# A minibinder for a bacterial ABM domain-containing protein

The target is a bacterial ABM domain-containing protein, with the sequence: MVGGLKVILVKAGHEQEFERLFGELRETMREREPGCLLYALLRSQTNSRSYIVQEQYRDQASLDAHETSEHGKIYFPKIRAVLESITVEYFDVVIS

The starting binder is: GLERAIRGINEAYRKQDRLRRAGEPPEVVAANFAVDAHRLIRDYLTRAGASRETIGQARQFYHDVQAITDLDELHRLVLENLDRLTQ

Nothing here is measured in a laboratory: all structures and effects are computed predictions.

## The binder's second and third helices

The first design substitutes R59Q and Q60E in the binder's helix 3. The starting binder, the incumbent for now, cannot be placed reliably on the target, so none of its residues has known contacts. The pair is predicted to impair binding. The variant is also unplaced, though its more negative charge may matter.

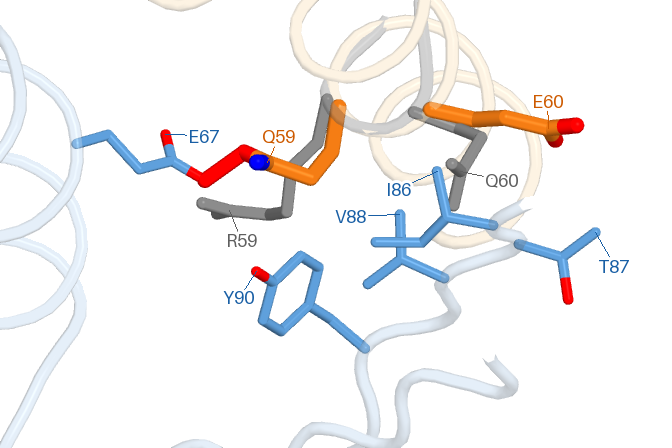
R59Q and Q60E near target E67, V88 and Y90, with the old binder laid onto the new pose; old side chains are gray, new ones orange and target residues blue. Here and below, any dashes link polar atoms that lie close in one sampled model; the text counts only contacts that most of the models share.

Next, A31L enlarges a small side chain in helix 2, while R59D reverses a charge in helix 3. This design is less likely to bind, by the model. No dependable interface appears, and neither substitution can be blamed separately.

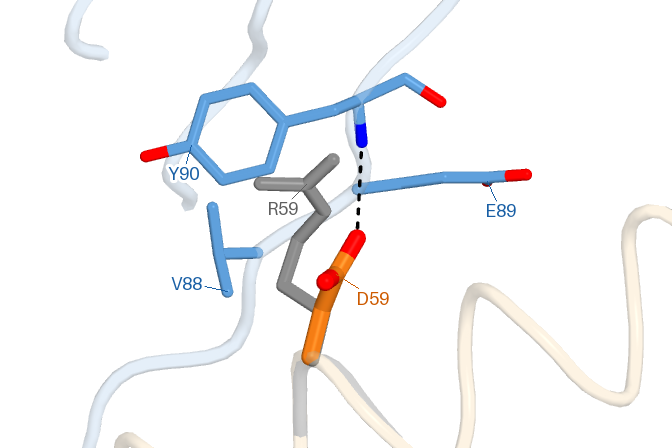
R59D near target V88, E89 and Y90, with the old binder laid onto the new pose.

A31N, made alone, replaces the same alanine with a polar amide. It is predicted to be harmless, with no real gain, and the incumbent stays. N31 rests against target P77, a contact that seems to add little.

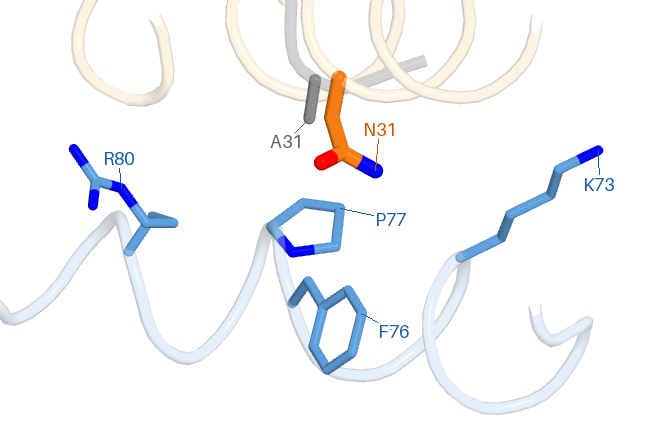
A31N with target K73, F76, P77 and R80.

E27K turns an acid in helix 2 into a base. The model expects weaker binding. No contacts explain why, but added positive charge is evidently not a general remedy.

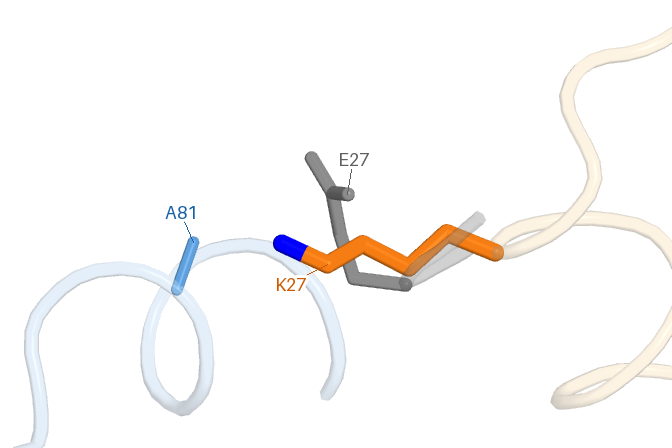
E27K with target A81.

## Helix 3, its loop and the neighboring helix

H63L puts an aliphatic side chain in place of a helix 3 imidazole, and Q66K adds a charge to the following loop. Together they are predicted to be harmful. The binder finds no settled position, leaving the cause open.

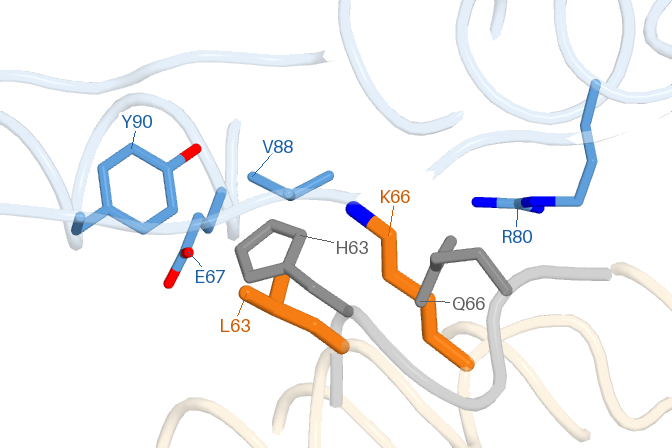
H63L and Q66K with target E67, R80, V88 and Y90.

H38S shortens a side chain in helix 2, and Q60H exchanges an amide for a ring in helix 3. The combination is predicted to destabilize the complex. The pose is uncertain, but both substitutions would alter the reach of hydrogen-bonding groups.

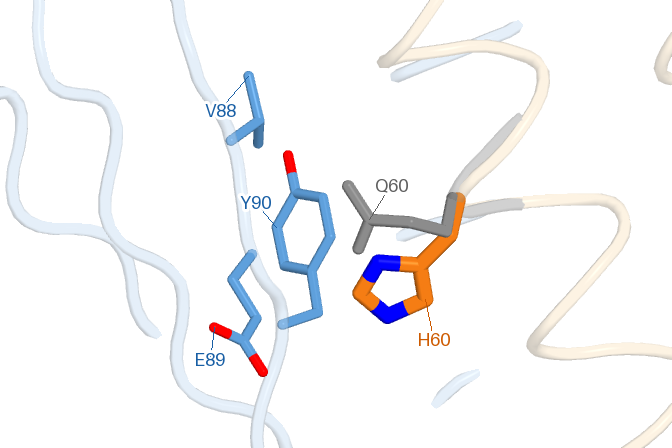
Q60H with target V88, E89 and Y90.

V35Q makes a hydrophobic position in helix 2 polar, alongside the conservative R59K. Binding is predicted to be weaker, with no trustworthy contacts. Keeping a positive charge at 59 does not protect this pair.

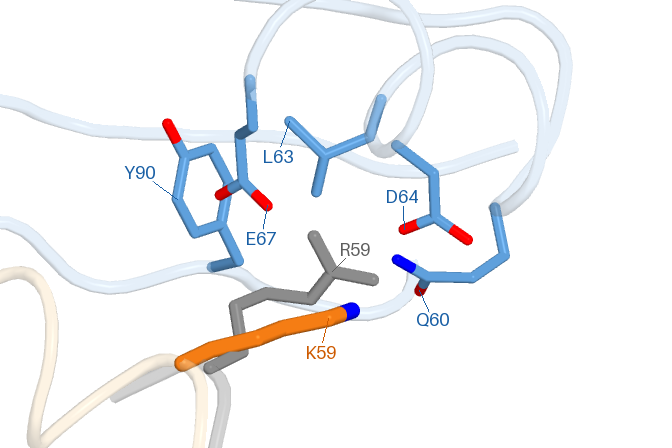
R59K with target Q60, L63, D64, E67 and Y90.

In helix 3, R59A removes most of the arginine and Y62F removes the tyrosine's hydroxyl. The model finds this design less likely to bind. Both give up hydrogen-bonding groups, a possible cost that the unresolved pose cannot confirm.

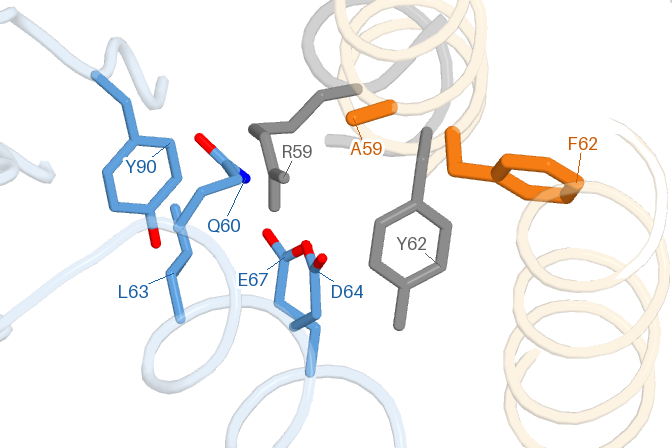
R59A and Y62F with target Q60, L63, D64, E67 and Y90.

R42E reverses a single charge in helix 2 and is predicted to impair binding. Although the binder remains unplaced, the result would fit an arginine that faces acidic target residues, which glutamate would repel.

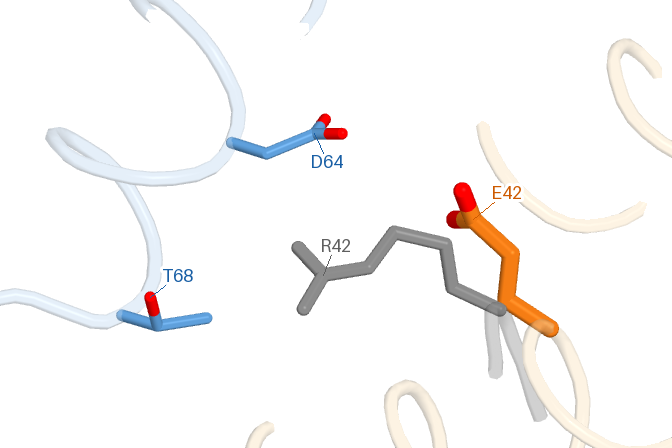
R42E with target D64 and T68.

Two helix 3 arginines change together in R52W and R59K, one to a bulky aromatic and one to another base. The predicted effect is harmful. No firm contacts emerge, and the loss of either guanidinium group could be responsible.

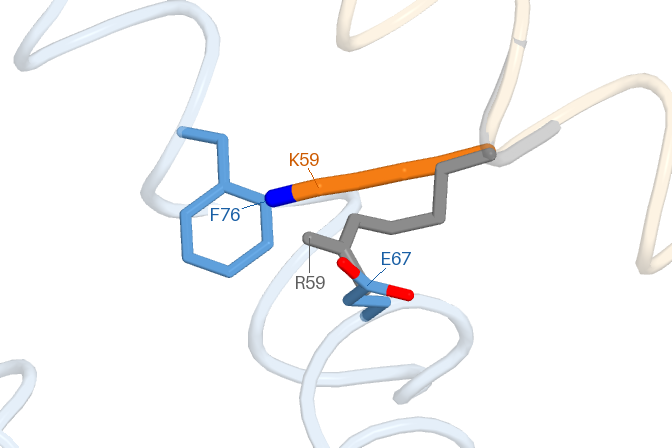
R59K near target E67 and F76, with the old binder laid onto the new pose.

R59N and Y62H install shorter polar side chains in helix 3. This variant is predicted to bind more weakly. Its position is undefined, so lost reach or charge is only a conjecture.

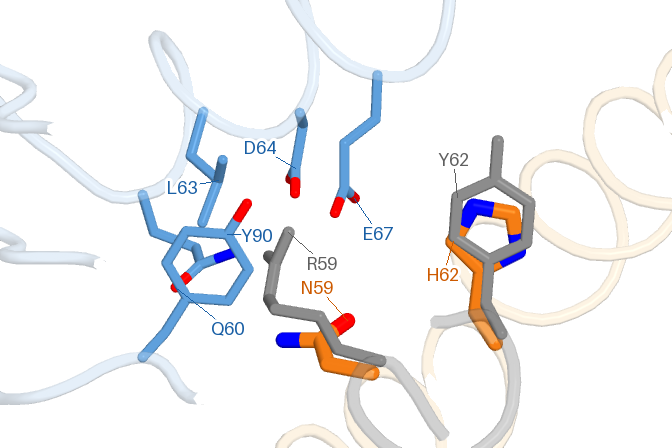
R59N and Y62H with target Q60, L63, D64, E67 and Y90.

## Along helix 2 and across to helix 3

V28I adds one carbon to a branched side chain early in helix 2. Predicted binding is essentially unchanged, and the substitution is not kept. I28 lies against target P77, apparently to as little effect as N31.

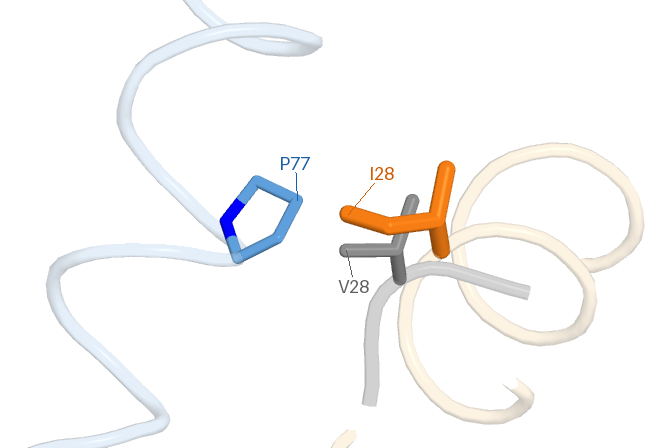
V28I with target P77.

V28I returns with H38K, which puts a flexible base farther along the helix. The pair is predicted to destabilize the complex, and no clear pose remains. Since V28I alone is neutral, losing the histidine or gaining the lysine is the likelier cause.

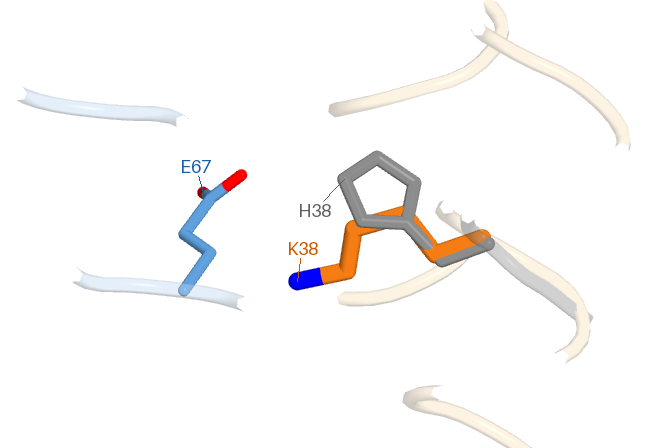
H38K with target E67.

D36E lengthens an acid in helix 2, while Y62K trades a helix 3 ring for a charged chain. By the model, the result is less likely to bind. No reliable contacts show which change matters.

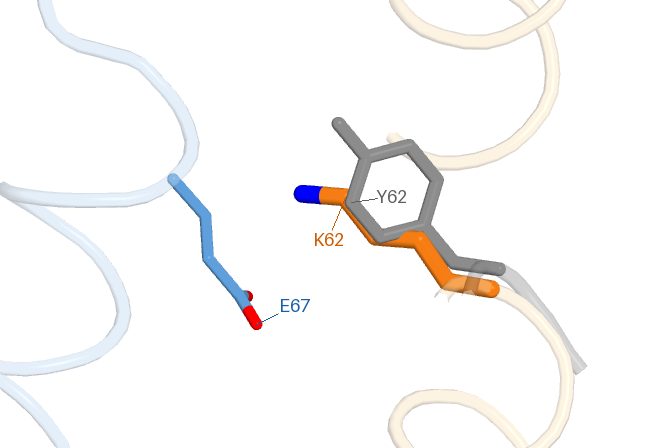
Y62K with target E67.

R42Q neutralizes the helix 2 arginine, and Y62F again removes the tyrosine's hydroxyl. These are predicted to impair binding. The binder is still unplaced, but the outcome agrees with R42E in suggesting that the arginine is useful.

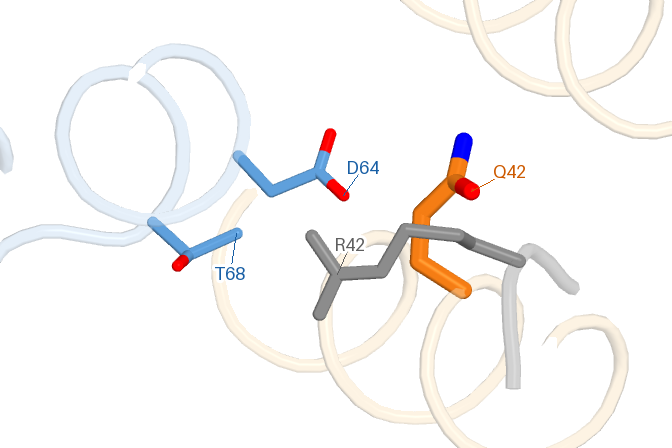
R42Q with target D64 and T68.

R42L and R52Y replace an arginine in each helix with a more hydrophobic residue. Weaker binding is predicted. With no credible pose, one can only infer that extra nonpolar surface fails to make up for the two charges.

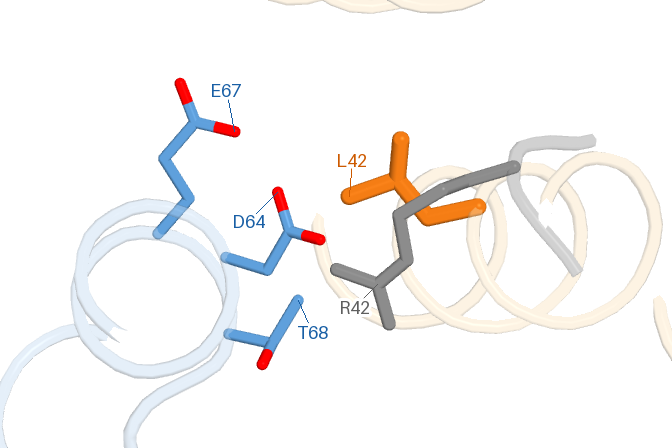
R42L with target D64, E67 and T68.

V28A trims a valine in helix 2, and A34R puts a long base in place of an alanine; neither old residue has known partners. The design is predicted to bind far more tightly and becomes the incumbent, carrying both substitutions forward. The binder now has a defined position, yet A28 makes no lasting target contact and R34 only grazes target P77. These contacts do not explain the gain. An indirect effect on how the helix sits is possible, and neither substitution is tested alone.

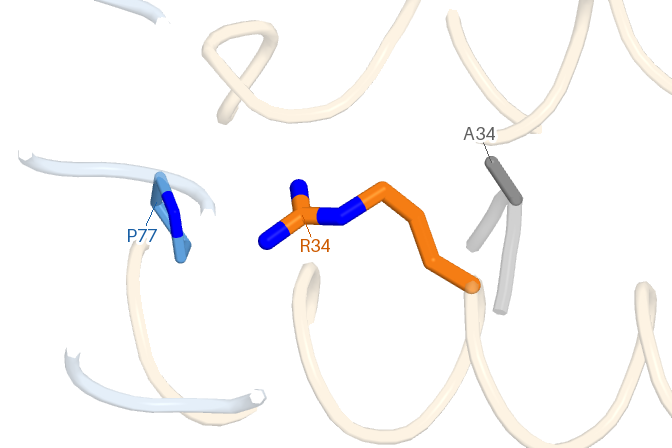
A34R with target P77.

## Helix 3 against the target's helices and strands

R59Q is now made alone. In the incumbent, binder R59 forms salt bridges with target D64 and E67 and lies against target E67 and Y90. The substitution is predicted to destabilize the complex greatly, and the incumbent stands. The binder loses its defined position, probably because neutral, shorter glutamine cannot bridge the two acids. Every earlier design altering R59 also fares worse, including those with lysine. Those are all double substitutions, but they fit a need for arginine's reach and forked, charged tip.

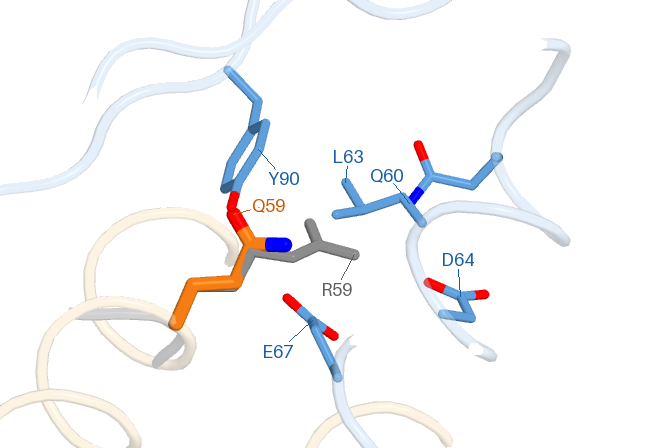
R59Q near target Q60, L63, D64, E67 and Y90, with the variant laid onto the earlier design's pose.

H63W enlarges a helix 3 ring that touches only target V88. It is predicted to improve binding and joins the incumbent. W63 keeps that contact and adds target K6, F76 and I86, while its backbone hydrogen-bonds to target R80. The broad indole probably covers a largely hydrophobic patch that histidine only partly reaches. The earlier H63L gives no support to hydrophobicity alone, though it comes with Q66K and in a different background.

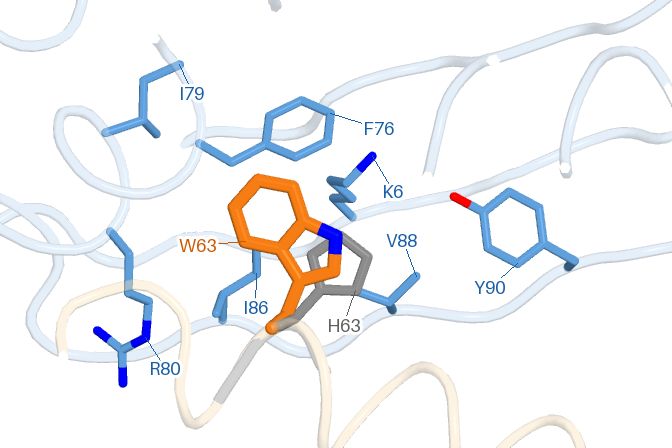
H63W with target K6, F76, I79, R80, I86, V88 and Y90.

## The complete interface

The best design carries V28A, A34R and H63W, and is predicted to bind far more tightly than the start, through a confidently modelled interface: GLERAIRGINEAYRKQDRLRRAGEPPEAVAANFRVDAHRLIRDYLTRAGASRETIGQARQFYWDVQAITDLDELHRLVLENLDRLTQ

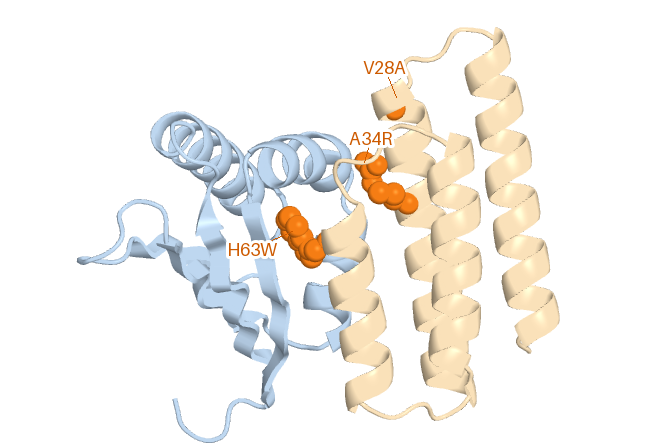
The whole final complex, with the target pale blue, the binder pale orange and the side chains that differ from the start as orange spheres.

The predictions favor arginines facing the target's acids. Binder R59 and R42 both pair with target D64 and E67, and binder R52 pairs with target D92. The evidence is strongest for R59. R42 is supported by a single charge reversal, while R52 is only ever changed in pairs.

They also favor a large aromatic at binder position 63, against target F76, I86 and V88. Around these anchors lie polar contacts: binder H38 hydrogen-bonds to target E67, Y62 to that residue's backbone, Q60 to the backbone of target I86 and V88, and N32 to target K73. Binder V35 adds packing against target T68 and K73. These residues look worth keeping, although none is tested alone. Alanine at binder position 28 and arginine at 34 are favored as a pair, for reasons the contacts leave unclear.

What the predictions disfavor is removing or reversing the charges that face target D64 and E67, or assuming that lysine can stand in for arginine or histidine. Merely adding a contact with target P77 brings no predicted gain.